# Designing an antibody against a bacterial DUF2442 protein

The target is a bacterial protein containing a DUF2442 domain, and the sequence here may cover just that domain. The binding site combines exposed strands with nearby helical and loop residues, offering backbone hydrogen bonds, charged groups and aromatic rings.

Target sequence: MEFLPSVIRAEYRGGYRLHLTFNDNSQGTVDFARWFNGPIFEPLKDQGYFRRFFLEGGTVSWPNGADIAPETLYEHATSGQPA

The binder is an antibody Fv with a heavy chain (HC) and a light chain (LC), each numbered sequentially.

Starting design: VH: QVQLQQSGAEVMKPGASVKISCKGTGYTSTKFYMEWVKQRPGHGLERIGEIRPSQVALNYNEKFRGKATFTADKSSKTAYMQLSSLTSEDSAVYYCARYDHDYEAMDYWGQGTSVTVSS VL: DVLMTQTPLSLPVSLGDQASISCRSSQSLLTFFNYYALEWYLQKPGQSPKLLIYKGSNRFSGVPDRFSGSGSGTDFTLKISRVEAEDLGVYYCFQSSSFPYTFGGGTKLEIK

Predicted complex (target, then binder):
Amino acid sequence: MEFLPSVIRAEYRGGYRLHLTFNDNSQGTVDFARWFNGPIFEPLKDQGYFRRFFLEGGTVSWPNGADIAPETLYEHATSGQPA
Amino acid sequence: QVQLQQSGAEVMKPGASVKISCKGTGYTSTKFYMEWVKQRPGHGLERIGEIRPSQVALNYNEKFRGKATFTADKSSKTAYMQLSSLTSEDSAVYYCARYDHDYEAMDYWGQGTSVTVSS
Amino acid sequence: DVLMTQTPLSLPVSLGDQASISCRSSQSLLTFFNYYALEWYLQKPGQSPKLLIYKGSNRFSGVPDRFSGSGSGTDFTLKISRVEAEDLGVYYCFQSSSFPYTFGGGTKLEIK
């Protein structure tokens, strides 16, 4: 597989949800709370801190270095889409 | 020296749209968010939302969703805010400000852009 | 929304006086990183706001040491030990702990 998903746009949609756009123009809303386990992700439970997300390395990142693999975000953002 | 230069004052009719620019100079990092703040006469300051100028990461105050739209041009370090369907409630001075993660604060502010919506 | 209540709304002083401005939040501003997400800004007449204090009590670069921030939880204070003419303007507190991030209503420091 030569396709490397990359997040090119992210917008906050309430709670821990972000609406993501990928480099193939596919889109979806992802709830990040599913990944809030382990020390690096604990600060993201604070919604104020969660909202300090930015894009780096083709994915969503936070100032403490937390991120999620772009391929993982792609799978969750596009799951449940009509085939 | 960090500087944020905003576009000039605008006088607009109700129902129109206006686009305000904010250009950053004096720094090379693209990791800063650009914040937008509204100041109506007699009403203090109200944060509208934020965008990272070099990458599209958006964080709107829900009160302004649909009213304000953020865009950015990463090559010129310029952020834009468009205000749509203008009413007299939109008459204000609008500031951009740089959010610095080292301080977790808005460390440098633009000079402000006055928008006047004539009735 | 987190309500930020500043008192007083107007603070008349003589030059050289000590001034004290209160900011109270409707919920704690303590972050997971054990700092308070509370800033103070000064807007001098005809100017844009400028950062004075970040993280509750830290002075921003170039801010004179006559300015001090203190407080914890929901109760924060900005003190000016000896007011100078350049200190006049409107002071705003700001919280970035809980979205939407909000300003206090402002305190105008003015000559008696």

All structures, and all verdicts on whether binding improves, weakens or holds, come from computation rather than measurement. Each variant is compared with the parent sequence, the best design so far, and succeeds it only by ranking higher. Binder residues carry an HC or LC prefix; unprefixed residues belong to the target.

## LC serine 97 to leucine

LC Ser97, in CDR-L3, grazes Asp46 and Gly48. What does a larger, hydrophobic side chain do here?

The variant ranks lower and is dropped. Its position on the target cannot be modelled reliably, so the contacts offer no explanation.

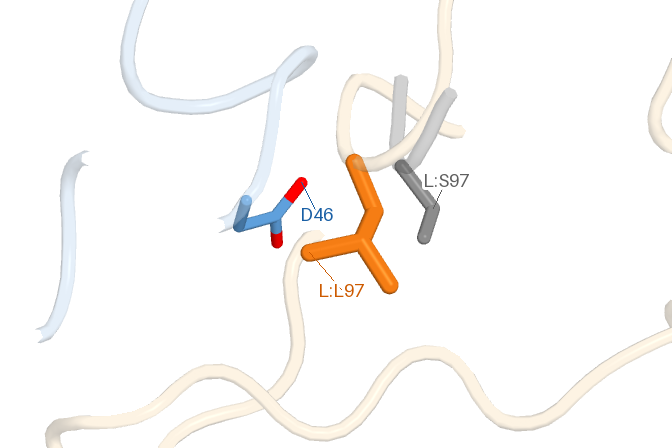
LC serine 97 to leucine near Asp46, with the old side chain in gray, the new one in orange and the target in blue. These views use one predicted model apiece and draw its polar contacts as dashes; the description keeps to bonds found in a majority of the models.

## HC tyrosine 33 to glutamate, HC alanine 57 to valine, LC serine 98 to tyrosine

HC Tyr33, in CDR-H1, lies against Arg52 and hydrogen-bonds to the backbone of Arg52, Phe53 and Phe54. HC Ala57, in CDR-H2, touches Phe53, while LC Ser98, in CDR-L3, has no stable partner. How do these replacements fare together?

They are predicted to stabilize the complex, and all enter the parent sequence. HC Glu33 makes no lasting contact, HC Val57 reaches Leu55 as well as Phe53, and LC Tyr98 brushes Gln47. Other contacts shift: HC Arg52 leaves Phe54 and bonds to the Phe53 backbone, and LC Phe99 moves from Arg51 to Gly14. Fuller hydrophobic packing may help, but no single replacement can be credited.

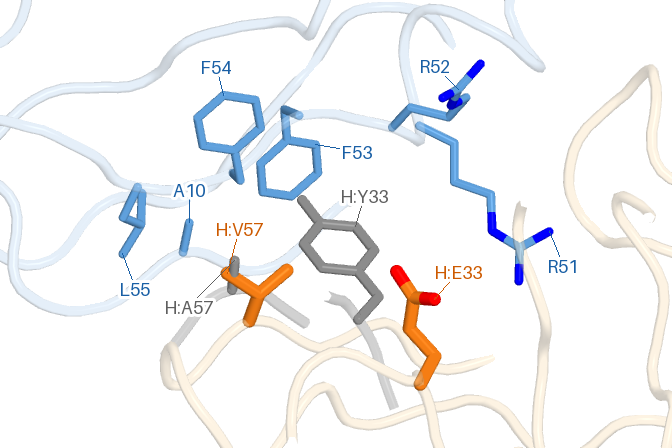
HC alanine 57 to valine and HC tyrosine 33 to glutamate, with target residues including Arg52, Phe53, Phe54 and Leu55.

## HC histidine 101 to tyrosine

HC His101, in CDR-H3, rests against Arg52. How does a larger ring compare?

The rank is essentially unchanged, so histidine stays. Tyrosine only skims Arg52, suggesting that this contact contributes little.

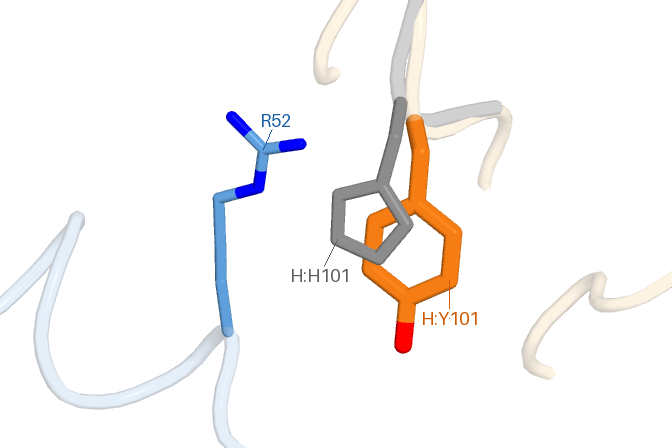
HC histidine 101 to tyrosine beside Arg52.

## HC leucine 58 to alanine

HC Leu58, in CDR-H2, pairs its backbone with Ala10 and Tyr12 and leans on Glu11. What happens when its side chain is trimmed?

The replacement is predicted to destabilize the complex severely and is discarded. No dependable binding arrangement emerges. Alanine has the same backbone groups, so a longer side chain may be needed to support or shield the pairing.

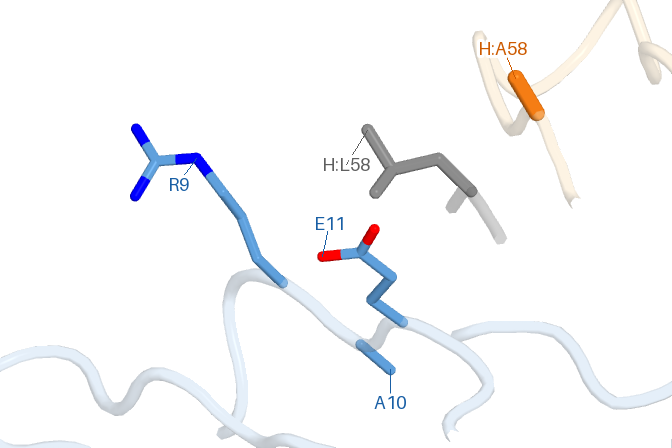
HC leucine 58 to alanine near Arg9, Ala10 and Glu11.

## HC leucine 58 to phenylalanine

The parent sequence still has HC Leu58 against Glu11, paired with Ala10 and Tyr12. What does an aromatic ring do in its place?

This variant ranks higher and becomes the parent sequence. HC Phe58 preserves the backbone bonds and touches both Arg9 and Glu11. Those side chains project from the same face of the strand, and covering their aliphatic portions may be one way to support the pairing.

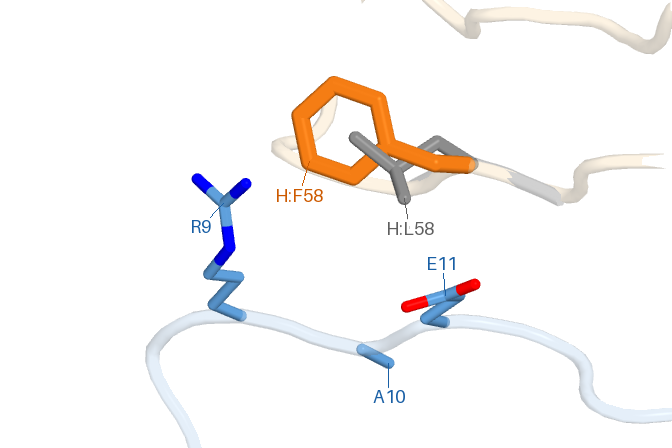
HC leucine 58 to phenylalanine near Arg9, Ala10 and Glu11.

## HC glutamate 35 to isoleucine

HC Glu35, in CDR-H1, forms a salt bridge with Arg51. How does a nonpolar residue fare here?

Isoleucine is predicted to destabilize the complex, and glutamate is retained. HC Ile35 has no consistent contact with the target, so losing a countercharge for Arg51 is the likely cost.

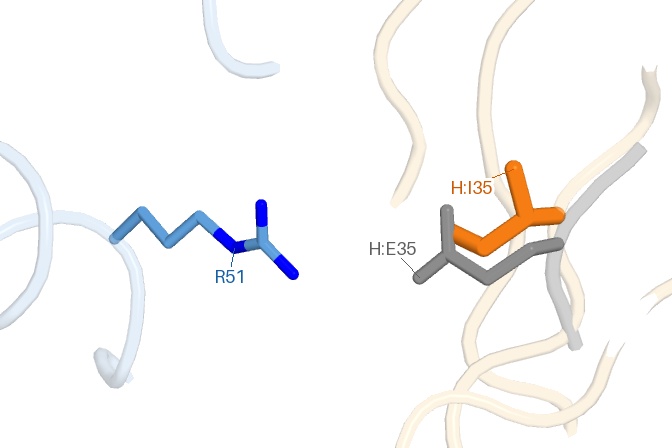
HC glutamate 35 to isoleucine beside Arg51.

## LC alanine 37 to tyrosine

LC Ala37, in CDR-L1, makes no persistent contact with the target. What follows from placing a large ring here?

The variant ranks higher, and tyrosine joins the parent sequence. LC Tyr37 settles against Asp46 and Gly48 and hydrogen-bonds to Asp46 and the Tyr49 backbone, while HC His101 loosens from Arg52. Tyrosine probably helps by spanning a gap and delivering a hydroxyl to polar partners.

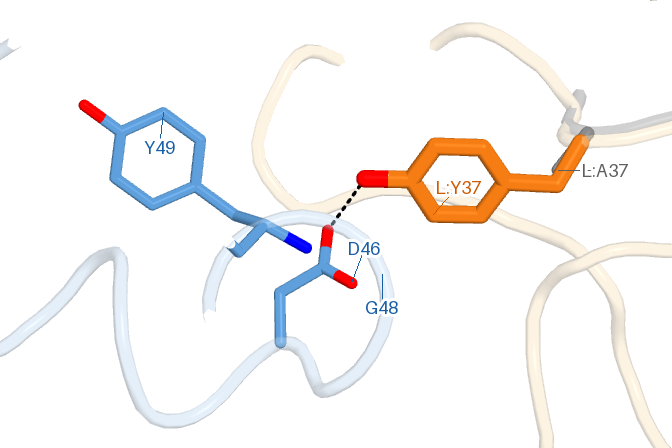
LC alanine 37 to tyrosine with Asp46, Gly48 and Tyr49.

## LC serine 97 to leucine

LC Ser97 now lightly contacts Gln47 and Gly48. How does leucine fare in this setting?

It ranks level with the parent sequence and is not adopted. LC Leu97 sits against Gln47 without evident benefit. The earlier penalty apparently depends on the surrounding sequence.

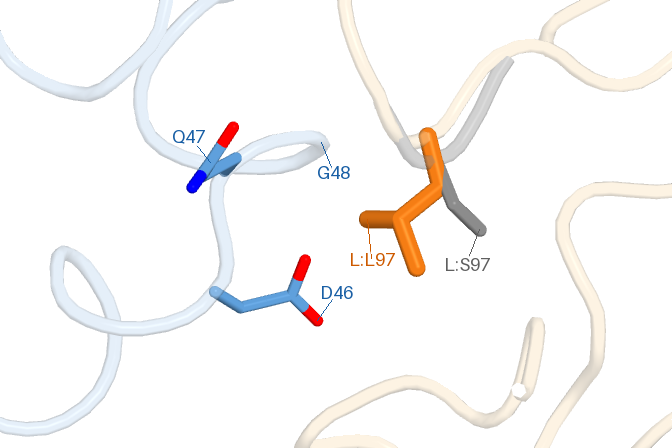
LC serine 97 to leucine near Asp46, Gln47 and Gly48.

## LC threonine 31 to histidine, LC phenylalanine 32 to asparagine, LC tyrosine 98 to glutamine

In CDR-L1, LC Thr31 grazes Asp46, while LC Phe32 covers Glu42, Pro43 and Asp46 and bonds to Asp46 through its own backbone. LC Tyr98 rests on Gln47. What does this set of polar replacements do?

The variant ranks far lower and is set aside. LC His31 gains a hydrogen bond and closer contact with Asp46, but LC Asn32 only brushes Asp46 and LC Gln98 hardly reaches Gln47. LC Phe33 and LC Tyr37 also lose their contacts with Tyr49. The combined losses seem to outweigh the new bond, though the blame cannot be assigned to one replacement.

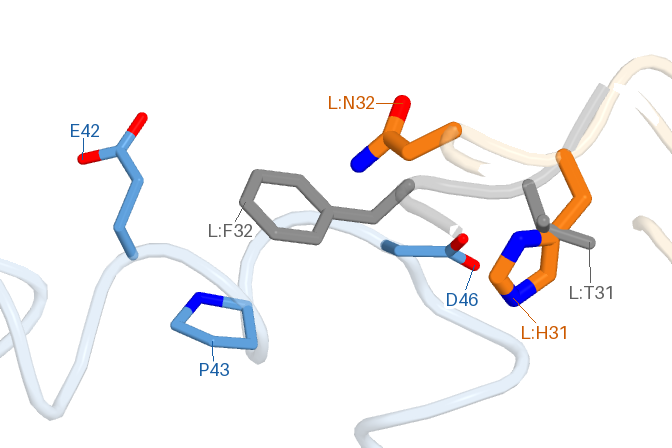
LC phenylalanine 32 to asparagine and LC threonine 31 to histidine, with Glu42, Pro43 and Asp46.

## LC threonine 31 to serine

LC Thr31 makes only glancing contact with Asp46. Does removing its methyl group matter?

Serine is predicted to stabilize the complex and is carried forward. Its contact with Asp46 is just as faint, so the contacts do not explain the gain.

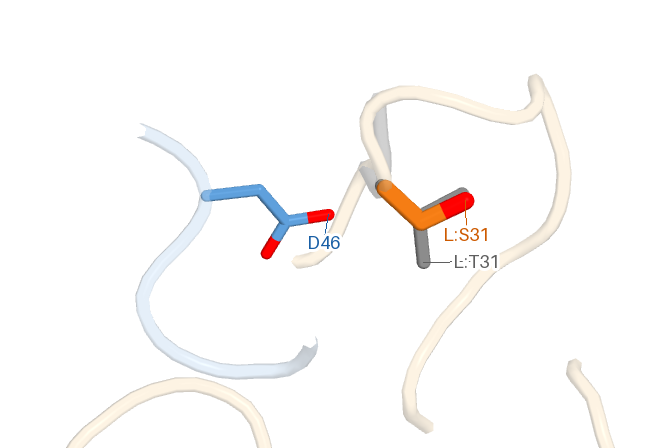
LC threonine 31 to serine beside Asp46.

## HC histidine 101 to tyrosine

HC His101 by now scarcely reaches Arg52. How does tyrosine compare here?

Predicted stability is again about the same, and histidine remains. Tyrosine is equally peripheral, which probably explains why either ring serves.

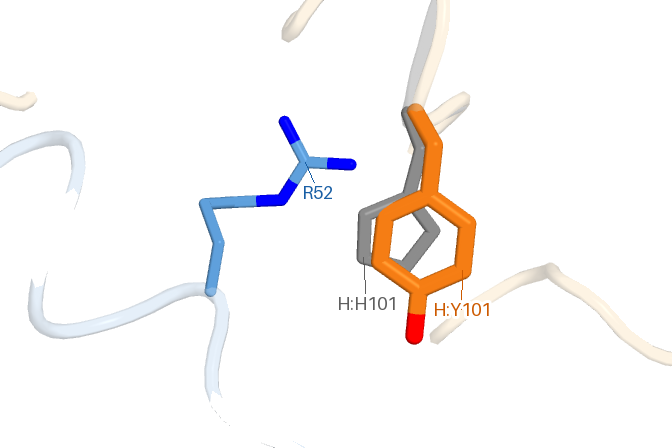
HC histidine 101 to tyrosine beside Arg52.

## HC valine 56 to proline

HC Val56, in CDR-H2, touches Arg9 and shares a backbone hydrogen bond with Ala10. What does proline do to this arrangement?

The ranking holds steady, and valine stays. HC Pro56 loses the Arg9 contact but keeps the backbone bond. Since proline has no amide hydrogen, that bond presumably uses its carbonyl, and it seems to matter more than the side chain.

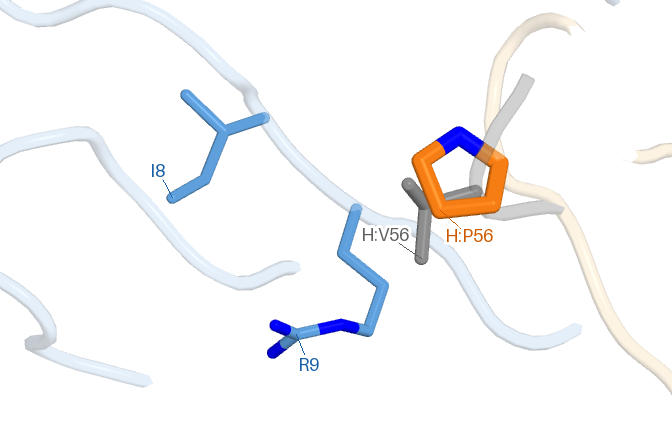
HC valine 56 to proline near Ile8 and Arg9.

## LC phenylalanine 32 to leucine

LC Phe32 lies across Glu42, Pro43 and Asp46, with a bond from its backbone to Asp46. How does an aliphatic side chain compare?

Leucine ranks about equally and is not taken up. It keeps the Asp46 bond and packing but gives up Glu42 and Pro43. Neighboring LC Phe33 picks up Pro43 and Asp46, which may compensate.

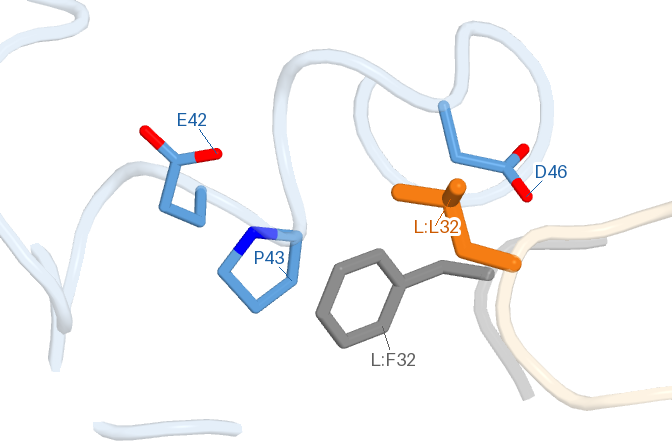
LC phenylalanine 32 to leucine with Glu42, Pro43 and Asp46.

## LC serine 97 to leucine

LC Ser97 still skims Gln47 and Gly48. What does leucine do now that the parent sequence carries LC Ser31?

No change in stability is predicted, so LC Ser97 is kept. Leucine again meets Gln47, a contact that appears to add little.

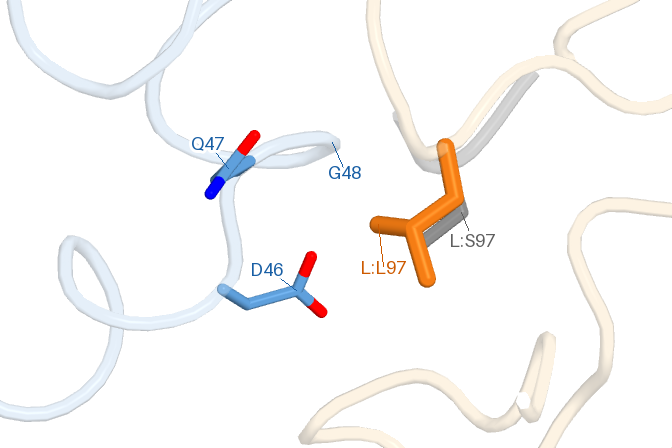
LC serine 97 to leucine near Asp46, Gln47 and Gly48.

## LC tyrosine 98 to threonine

LC Tyr98 rests against Gln47. What is the effect of a smaller side chain?

The variant ties with the parent sequence, which keeps its tyrosine. LC Thr98 nearly loses touch with Gln47, further suggesting that packing there is dispensable.

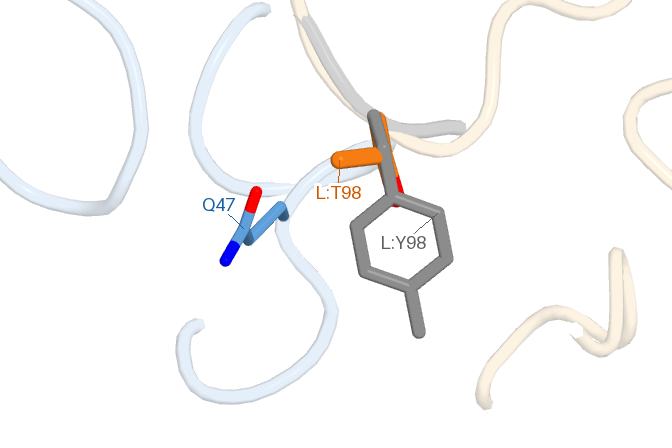
LC tyrosine 98 to threonine beside Gln47.

## LC tyrosine 37 to phenylalanine

LC Tyr37 lies against Asp46 and Gly48 and hydrogen-bonds to Asp46 and the Tyr49 backbone. What happens without its hydroxyl?

The replacement is predicted to destabilize the complex and is rejected. LC Phe37 keeps the packing but loses the hydrogen bonds, which points to the hydroxyl as an important part of tyrosine's advantage.

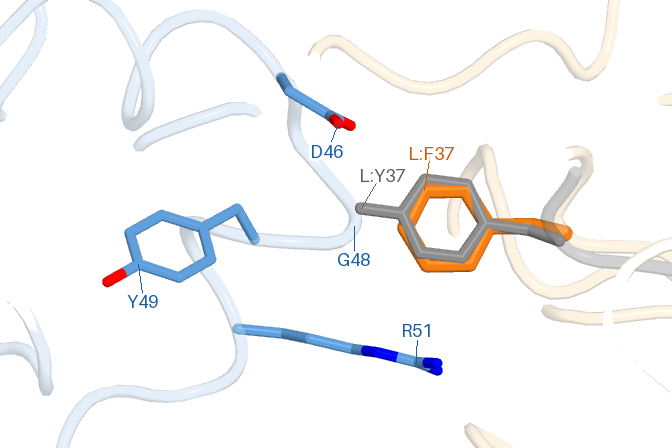
LC tyrosine 37 to phenylalanine with Asp46, Gly48, Tyr49 and Arg51.

## LC phenylalanine 33 to glycine

LC Phe33, in CDR-L1, contacts Tyr49. What does removing the whole side chain do?

The rank hardly moves, and phenylalanine stays. LC Gly33 has no regular contact with the target, and LC Phe32 shifts from Glu42 and Pro43 to Lys45. The loop seems able to rearrange at little cost.

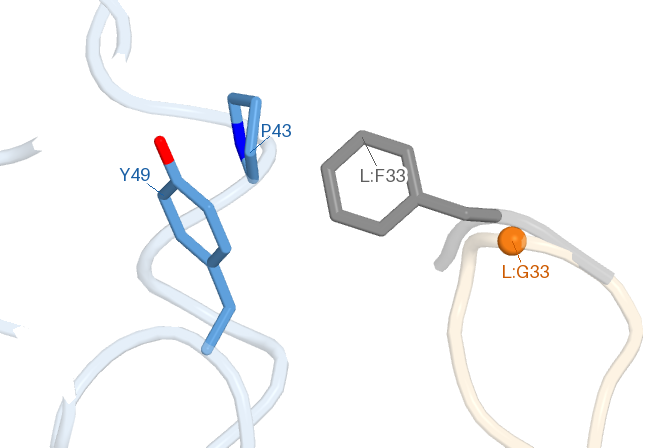
LC phenylalanine 33 to glycine near Pro43 and Tyr49.

## HC phenylalanine 58 to glutamate

HC Phe58 covers Arg9 and Glu11 while pairing its backbone with Ala10 and Tyr12. How does an acidic side chain fare?

Glutamate ranks about the same and is not adopted. The backbone bonds survive, although the ring's packing disappears, HC Gln55 loses its packing against Leu55, and HC Glu58 sits near the like-charged Glu11. The contacts do not explain this tolerance, but a ring is evidently optional, and preserving the pairing may matter most.

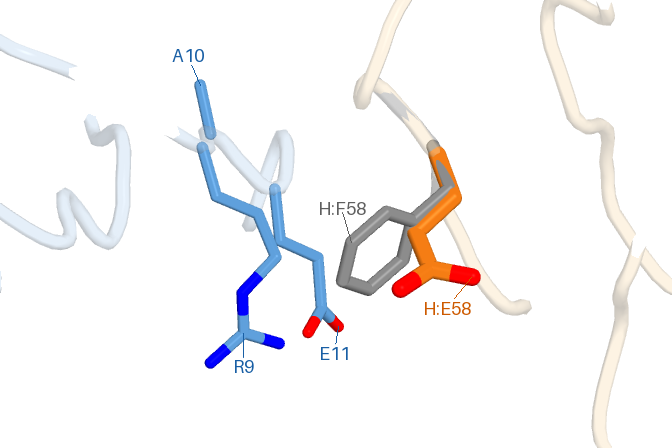
HC phenylalanine 58 to glutamate near Arg9, Ala10 and Glu11.

## The resulting design

The best design carries HC Glu33, HC Val57, HC Phe58, LC Ser31, LC Tyr37 and LC Tyr98. It ranks far higher than the starting design, and its interface is predicted with confidence.

Final design: VH: QVQLQQSGAEVMKPGASVKISCKGTGYTSTKFEMEWVKQRPGHGLERIGEIRPSQVVFNYNEKFRGKATFTADKSSKTAYMQLSSLTSEDSAVYYCARYDHDYEAMDYWGQGTSVTVSS VL: DVLMTQTPLSLPVSLGDQASISCRSSQSLLSFFNYYYLEWYLQKPGQSPKLLIYKGSNRFSGVPDRFSGSGSGTDFTLKISRVEAEDLGVYYCFQSSYFPYTFGGGTKLEIK

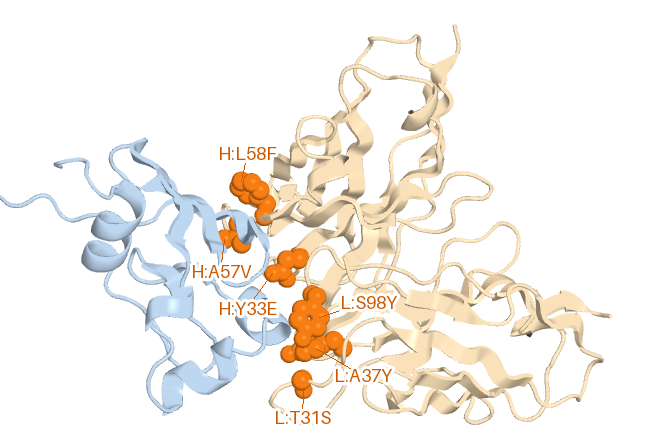
The whole final complex, with the target in pale blue, the binder in pale orange and side chains that differ from the start as orange spheres.

## What this target wants from a binder

The predictions favor a CDR-H2 that pairs its backbone with Ala10 and Tyr12. At HC 58, phenylalanine is preferred to leucine, glutamate roughly matches it, and alanine should be avoided. HC 56 accepts valine or proline. HC Val57 supplies hydrophobic contact with Phe53 and Leu55, although its benefit is never tested alone.

Around Arg51 and Arg52, the models favor acidic partners. Avoid exchanging HC Glu35 for a hydrophobic residue such as isoleucine. In the final model, HC Glu50 forms a salt bridge with Arg51 and HC Glu104 with Arg52, while HC Tyr99 and LC Tyr101 hydrogen-bond to Arg51.

At Asp46, Gly48 and Tyr49, the predictions call for tyrosine at LC 37, hydroxyl included. Serine is preferred to threonine at LC 31, and phenylalanine or leucine at LC 32 preserves the backbone bond to Asp46. Avoid the combination of LC His31, LC Asn32 and LC Gln98. LC 33, LC 98 and HC 101 tolerate the single replacements tried, and leucine at LC 97 brings no predicted gain.